# Fitting a nanobody to the strands of an AraC-type domain

A site built mostly from β-strands poses a mixed chemical problem. A binder must offer hydrogen bonds to exposed backbone, cover nonpolar side chains and accommodate the charged residues between them. Here the target is a bacterial protein containing an AraC-type arabinose-binding/dimerisation domain, and the binder is a nanobody. All structures and binding effects below are computed rather than measured.

Target sequence: MIKAYKLYTDATGNSKVVKGYVPDRQHLPAHQLEFKETPSPAAYDWHPAPCLQYVLTLSGQLEFTTSAAQVFLLKPGDVLLAADLTGAGHKWRLLDDTPWRRAYIRLHSLEDAGFIEDQEQDPL

Starting nanobody: QVQLQESGGGLVQAGGSLRLSCAASGGTSSIFRMAWFRQAPGKAREFAAGIFWRSGNTDYEDSVKGRFTISRDNAKNTMYLQMNSLKPEDTAVYYCAALVLDDWSIVDLRKDYKYWGKGTQVTVSS

Co-folded model of the target and the binder:
Amino acid sequence: MIKAYKLYTDATGNSKVVKGYVPDRQHLPAHQLEFKETPSPAAYDWHPAPCLQYVLTLSGQLEFTTSAAQVFLLKPGDVLLAADLTGAGHKWRLLDDTPWRRAYIRLHSLEDAGFIEDQEQDPL
Amino acid sequence: QVQLQESGGGLVQAGGSLRLSCAASGGTSSIFRMAWFRQAPGKAREFAAGIFWRSGNTDYEDSVKGRFTISRDNAKNTMYLQMNSLKPEDTAVYYCAALVLDDWSIVDLRKDYKYWGKGTQVTVSS
């Protein structure tokens, strides 16, 4: 299984993040692919995800902060499912001098993502 | 391992000021964030103020906002808490805490602190 983070909006309108996995050798339905590059230095203030998408980081190291005061790092090879479509969202900051290069893969629905939440997290 | 040492506590009259210091030593390059927590008699320990170590960005619990100022001196690996307009309800043991962020981890900025000092007493008399 491939390690992944998922951003989501909780019932109070806050973005939260959980750890999980994407199964290997599984076909996932997808809508659109976009490659993007952002040069260092860069940051982006509070925003929700613009659409439901996977983010595959190819270069750069980022600090992500959710509106629920959670923080995690996104590094080359990391997978993020951005599903916090409402609320205050998250912010990010590029930590190093390497541009953030990534692929966005837009999904039609959350069921298409194949994301499996890490069972070590407290469900309540 | 990170070691934290608080200093600067004491007895002060209401309306007065104190400045707390927290010296960090050991593996300090892993510190992502430092914070002050406080524990009043008979109460749970609570977050008071935090600072992101690299950026210097700060945040405060509502009851101290505008009266307390957190800062750091990276050259000395030392965090400070300037406490102004002190009230009797600020009487507590004040703890320095350090938060580290590892790969494949998620941390809560208000509660996931790994390293703690022994605390310093602040007493505000009426």
């Amino acid at each position: 299984m491939i390690k992944a983070y998922k951003l989501y909006t909780d019932a109070t309108g806050n973005s939260k993040v959980v750890k999980g996995y994407v199964p290997d050798r599984q076909h996932l339905p997808a809508h659109q692919l976009e490659f993007k590059e952002t040069p260092s230095p860069a940051a982006y203030d509070w925003h929700p995800a613009p659409c439901l998408q996977y983010v595959l980081t190819l270069s750069g190291q980022l600090e992500f902060t959710t509106s629920a005061a959670q923080v995690f790092l996104l590094k080359p090879g990391d997978v993020l499912l951005a599903a916090d479509l409402t609320g205050a969202g998250h912010k990010w900051r590029l930590l190093d001098d390497t541009p953030w290069r990534r692929a966005y893969i837009r999904l039609h629905s959350l069921e298409d993502a194949g994301f499996i939440e890490d069972q070590e997290q407290d469900p309540l | 391992q990170v070691q934290l040492q608080e200093s600067g506590g004491g007895l002060v009259q209401a309306g007065g000021s104190l400045r707390l210091s927290c010296a960090a030593s050991g593996g300090t390059s892993s510190i992502f964030r430092m914070a002050w927590f406080r524990q009043a008699p008979g109460k749970a320990r609570e977050f008071a103020a935090g600072i992101f170590w690299r950026s210097g960005n700060t945040d405060y619990e509502d009851s101290v906002k505008g009266r307390f100022t957190i800062s750091r001196d990276n050259a000395k690996n030392t965090m400070y808490l300037q406490m102004n307009s002190l009230k009797p309800e600020d009487t507590a043991v004040y703890y320095c805490a350090a938060l580290v962020l590892d790969d494949w981890s998620i941390v809560d900025l208000r509660k996931d602190y790994k390293y703690w000092g022994k605390g310093t007493q602040v007493t505000v008399s009426s």

Residues are numbered sequentially along each chain, without an antibody numbering scheme. Every substitution is in the nanobody, and each step is compared with the parent sequence, the best design up to that point.

## CDR3 against the strands

In the starting model, the nanobody's third binding loop, CDR3, makes most of the contacts. Its W104 lies against target K3, A4, Y5, K19 and Y21, while its V107 and L109 form backbone hydrogen bonds with target V71 and A69.

The first step, L101V/I106T in CDR3, is disfavored by the calculation. Binder L101 rests on target F72 and L73, but the shorter valine reaches only L73. Binder I106 covers target Y5, V17, V18, K19 and Q70, of which threonine keeps just Y5 and V17. Reduced nonpolar burial is the likely cost, though the share of each substitution is unknown.

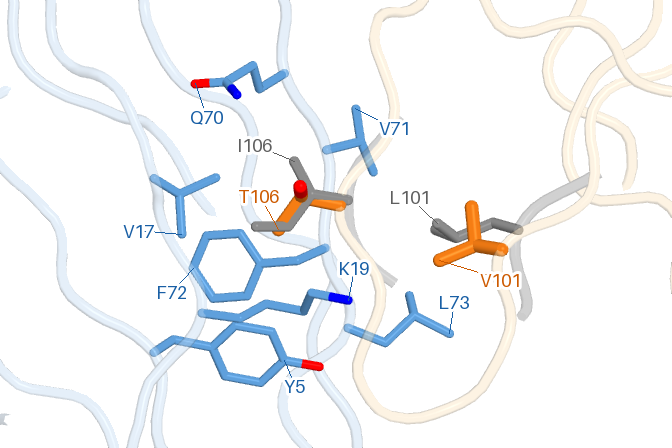
L101V/I106T with target Y5, V17, K19, Q70, F72 and L73, showing old side chains in gray, new ones in orange and target residues in blue. The close-ups each come from a single predicted structure, whose polar contacts are dashed; the text goes by what most predictions agree on, which may be fewer bonds.

S105A/D108R, also in CDR3, is neither favored nor disfavored. Both original residues only graze the target. Alanine gains a backbone hydrogen bond to target Y5, and arginine bonds to the backbone of target A69 and leans on V71. The binder also shifts, moving its F32 from target E63 and V71 onto L73, so gains and losses may cancel. The starting sequence remains the parent.

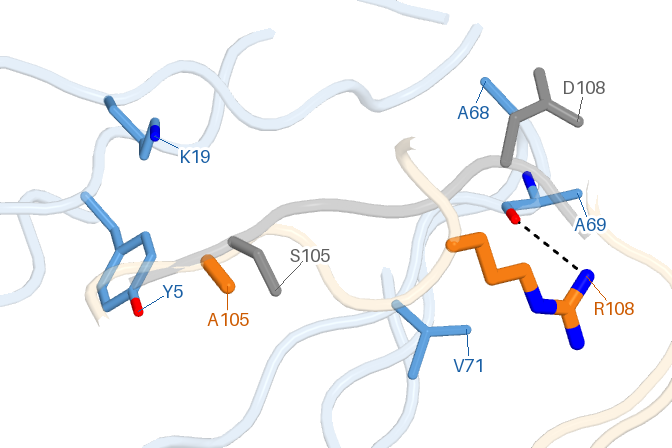
S105A/D108R with target Y5, K19, A68, A69 and V71.

## The surface around E63, V71 and R93

The calculation favors S55D/V107I. In CDR2, serine hardly reaches target R93, whereas aspartate forms a salt bridge with it. In CDR3, isoleucine preserves the backbone bond to target V71 and adds packing against that residue. Either charge pairing or extra burial could explain the gain, and both substitutions enter the parent sequence.

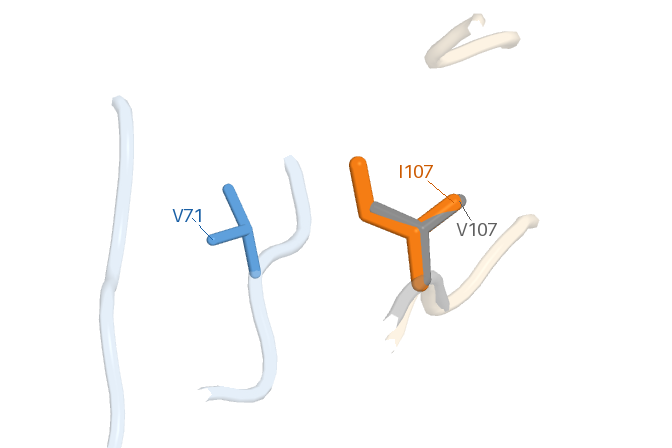
V107I beside target V71.

F32H/R54Y is disfavored. In CDR1, histidine gains a hydrogen bond to target E63 but gives up phenylalanine's contact with V71. In CDR2, arginine lies against target L95 and bonds to its backbone, while tyrosine bonds to E63 and R93 instead. Binder D55 loses its salt bridge to R93, suggesting that new hydrogen bonds can be a poor trade when they displace existing interactions.

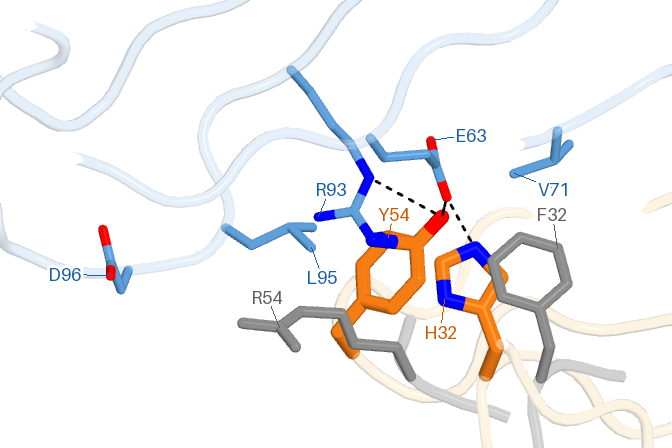
F32H/R54Y with target E63, V71, R93 and L95.

F32V/I106L is strongly disfavored by the calculation. Valine scarcely reaches target E63 and V71, which the phenyl ring covers. Leucine retains most of isoleucine's partners, exchanging target Q70 for F72. The salt bridge from binder D55 and the backbone bond from binder W104 to target Y5 also disappear, so the disturbance extends beyond the substituted positions.

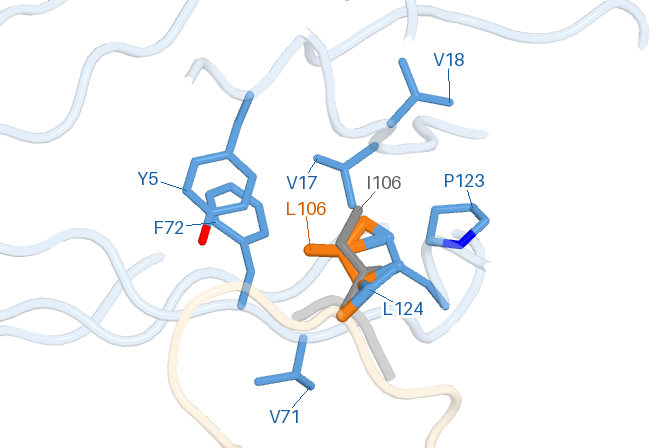
I106L with target Y5, V17, V18, V71 and F72.

F32Y/R110T leaves the prediction essentially unchanged. Tyrosine keeps the ring against target E63 and V71 and adds a hydrogen bond to E63. In CDR3, threonine forfeits arginine's bond to the backbone of target A68 and most of its contact with A69. The effects may offset each other, and neither substitution is kept.

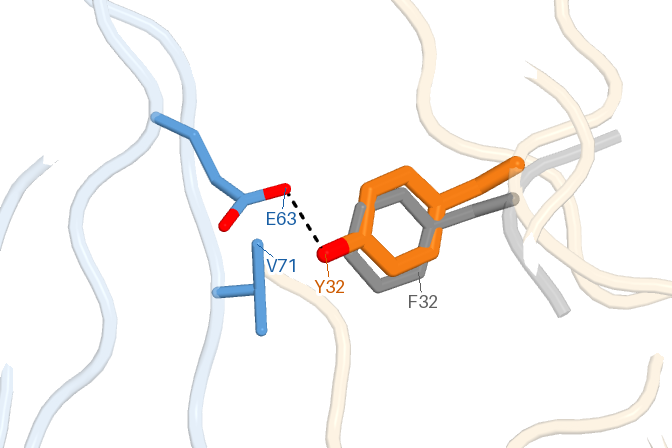
F32Y with target E63 and V71.

## Within CDR3 and beside it

The calculation is indifferent to D103S/S105N. Binder D103 forms a salt bridge with target K75, which serine replaces with a hydrogen bond. Asparagine at 105, like the serine before it, only brushes the target. A neutral polar partner therefore seems adequate for K75 in this setting. The parent sequence stands.

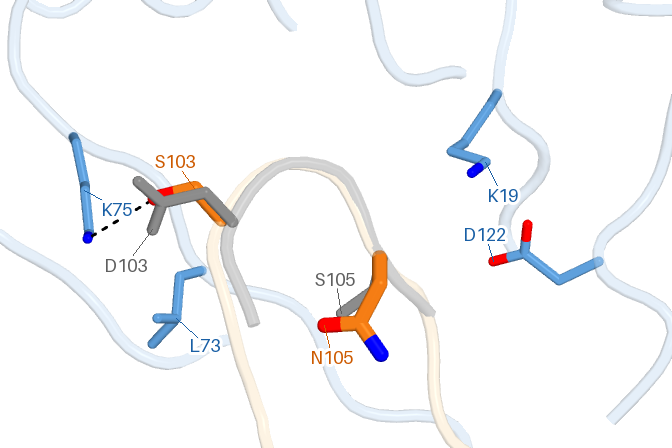
D103S/S105N with target K19, L73 and K75.

F32Y/D102R is favored by the calculation and becomes the parent sequence. Tyrosine again adds a hydrogen bond to target E63 while covering V71. Position 102 in CDR3 has no lasting target contact as either aspartate or arginine, and binder R110 loses its bond to target A68. The tyrosine bond is the visible gain, but an indirect effect of the charge reversal cannot be excluded.

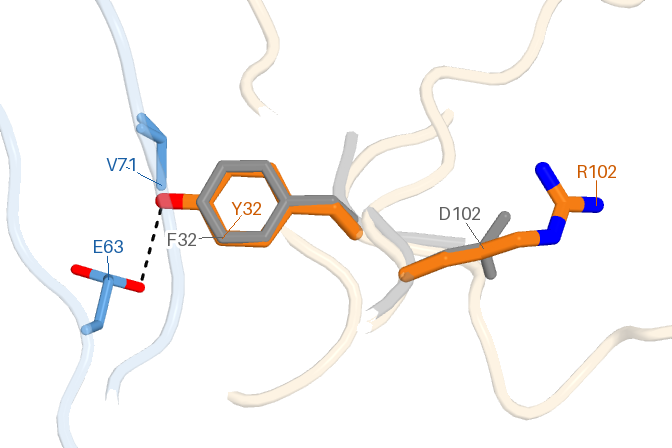
F32Y/D102R with target E63 and V71.

I106F/I107V is about level with the parent sequence and is not carried forward. Phenylalanine covers target V17, V18, K19 and Q70 but releases Y5. Valine keeps the backbone bond to target V71 without isoleucine's packing. Binder W104 loses some contact with Y5 and its backbone bond to K19, while R110 regains its bond to target A68. The site appears able to accommodate a ring at 106 through small rearrangements.

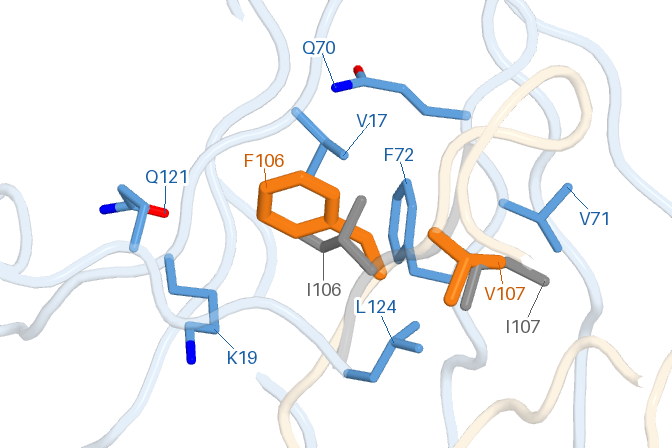
I106F/I107V with target V17, K19, Q70, V71 and F72.

The calculation favors L99Q/S105M, and both CDR3 substitutions join the parent sequence. Neither leucine nor glutamine at 99 holds a steady target contact. Serine 105 has a backbone bond to target Y5 in the parent model, whereas methionine only skims Y5, V71 and F72. Binder R110 recovers its bond to target A68, but I107 no longer packs against V71. These contacts do not explain the improvement.

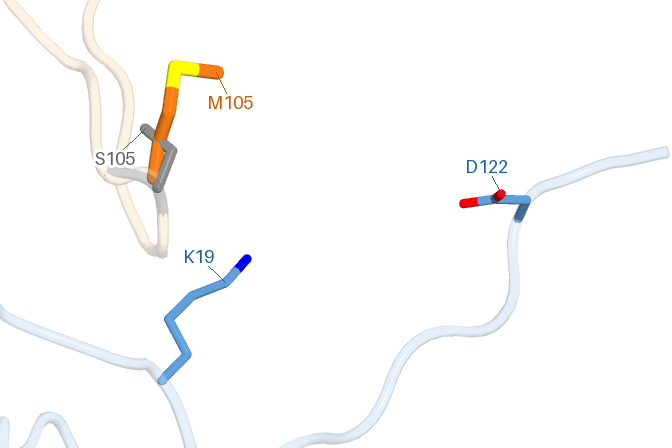
S105M with target K19 and D122.

## Position 32 and the strand from A69 to L73

Y32D/R54I is heavily disfavored. Aspartate removes the ring and its hydrogen bond and sets a negative charge beside target E63. Isoleucine abandons arginine's contacts with target L95 and lies against R93. Charge repulsion and lost burial plausibly contribute, along with the loss of binder R110's contacts with target A68 and A69.

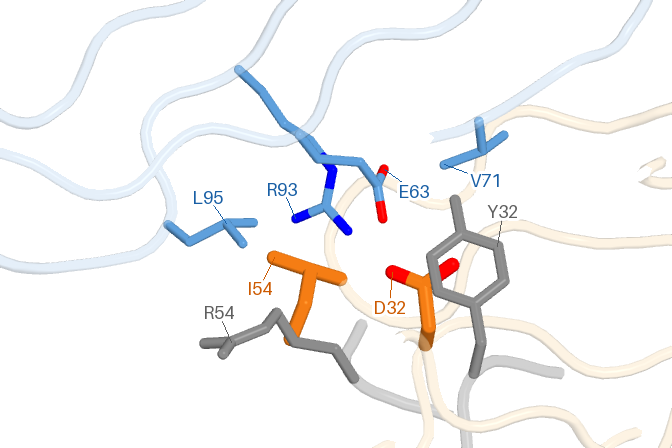
Y32D/R54I with target E63, V71, R93 and L95.

Y32N/L109M is also disfavored by a wide margin. Asparagine carries no charge, but it makes only glancing contact with target E63 and V71. Methionine preserves leucine's backbone bond to target A69 and its contact with V71, and adds packing on A69. Binder R54 and R110 both lose their bonds to the target backbone. Since the contacts at 109 survive, the missing ring is the likelier cause.

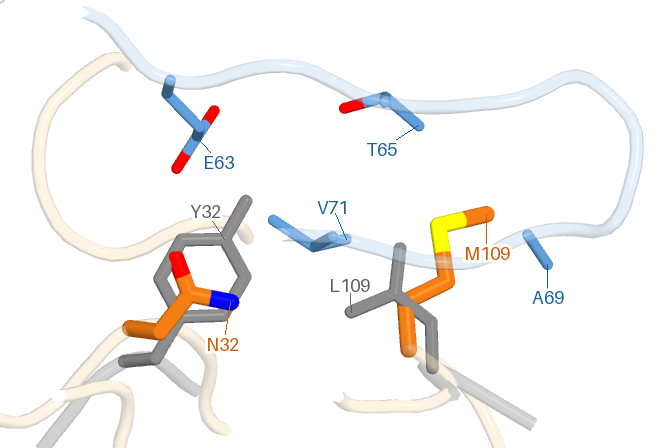
Y32N/L109M with target E63, T65, A69 and V71.

The calculation strongly disfavors L101P/D103S. Leucine spans target V71 and L73 in this parent, but proline touches only L73. Serine loses the salt bridge to target K75, this time with no hydrogen bond in its place. The binder shifts, and its L109 loses the backbone bond to target A69. Because D103S is tolerated alongside S105N, suspicion falls on proline, whose constrained backbone may reshape the loop.

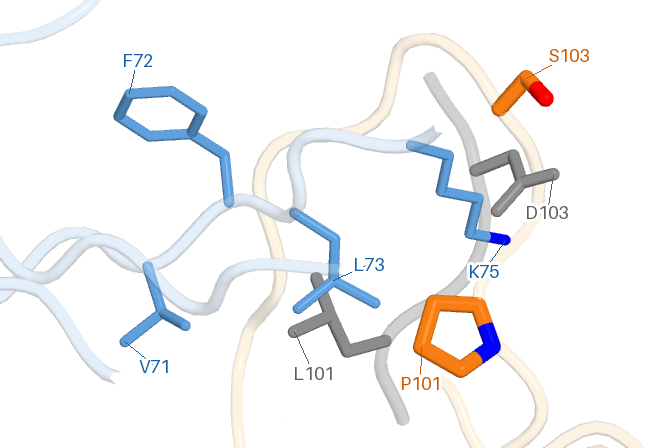
L101P/D103S with target V71, F72, L73 and K75.

Y32F/D108P is disfavored. Without the hydroxyl, the ring keeps target V71 but loses its hydrogen bond and packing with E63. Aspartate 108 only grazes target A68, A69 and Q70, while proline contacts L124 at the target's C-terminus. Binder R54 and R110 again lose their bonds to the target backbone. The result fits a useful role for the hydroxyl, although proline may share the blame.

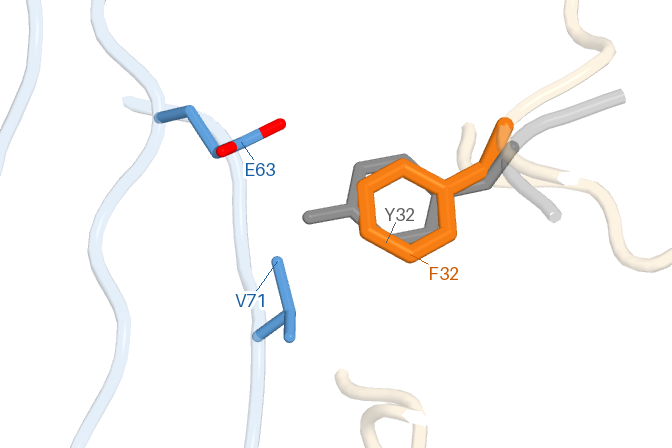
Y32F with target E63 and V71.

M105Y/I107W is sharply disfavored by the calculation. Where methionine makes little contact, tyrosine forms a backbone bond to target Y5 and touches D122. Tryptophan retains isoleucine's backbone bond to target V71 and spreads over V71, F72 and L73. However, binder L101 loses its hold on V71 and L73, and Y32 no longer packs against target E63. The large rings probably displace neighbors that already cover this surface.

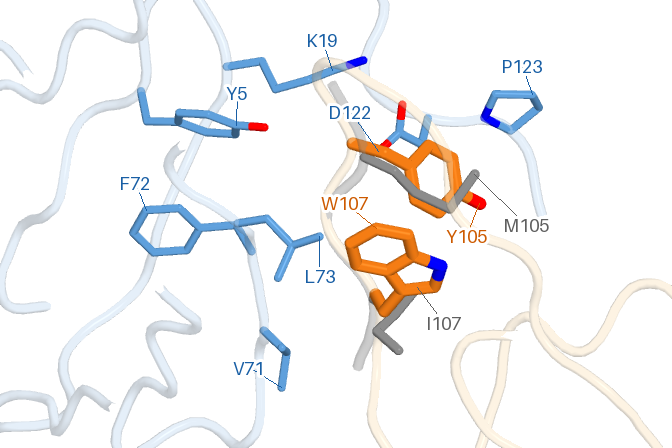
M105Y/I107W with target Y5, V71, F72, L73 and D122.

## What the target asks of a binder

The best design carries F32Y/S55D/L99Q/D102R/S105M/V107I. The calculation favors it strongly over the start and models its interface with confidence.

Final nanobody: QVQLQESGGGLVQAGGSLRLSCAASGGTSSIYRMAWFRQAPGKAREFAAGIFWRDGNTDYEDSVKGRFTISRDNAKNTMYLQMNSLKPEDTAVYYCAAQVLRDWMIIDLRKDYKYWGKGTQVTVSS

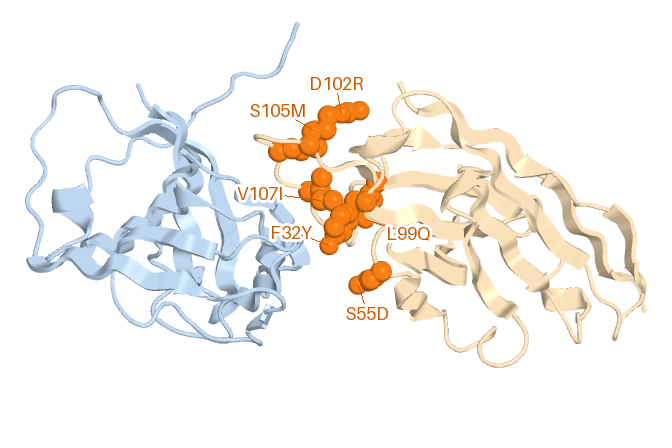
The final complex, with the target in pale blue, the binder in pale orange and side chains that differ from the start as orange spheres.

The predictions favor a CDR3 that pairs its backbone with target V71 and A69 through positions 107 and 109, with moderately sized aliphatic side chains there. Leucine at 101 covers target V71 and L73. Position 106 suits a substantial nonpolar side chain, isoleucine or possibly phenylalanine, against target V17, V18 and K19. Binder W104 contacts target K3 through Y5, K19 and Y21, although no step tests its replacement.

Beside this core, the predictions favor tyrosine at 32, covering target V71 while hydrogen bonding to E63. Aspartate at 55 complements target R93, aspartate or another polar partner at 103 meets K75, and arginines at 54 and 110 reach the backbone of L95 and A68. R102, Q99 and M105 accompany predicted gains with no clear role in contact.

Substitutions to avoid, as far as these paired changes allow a judgment, are small or acidic residues at 32, shorter side chains at 101 and 106, proline at 101 or 108, and large rings at 105 and 107 together. The calculation tends to favor new contacts when the neighboring ones remain largely in place.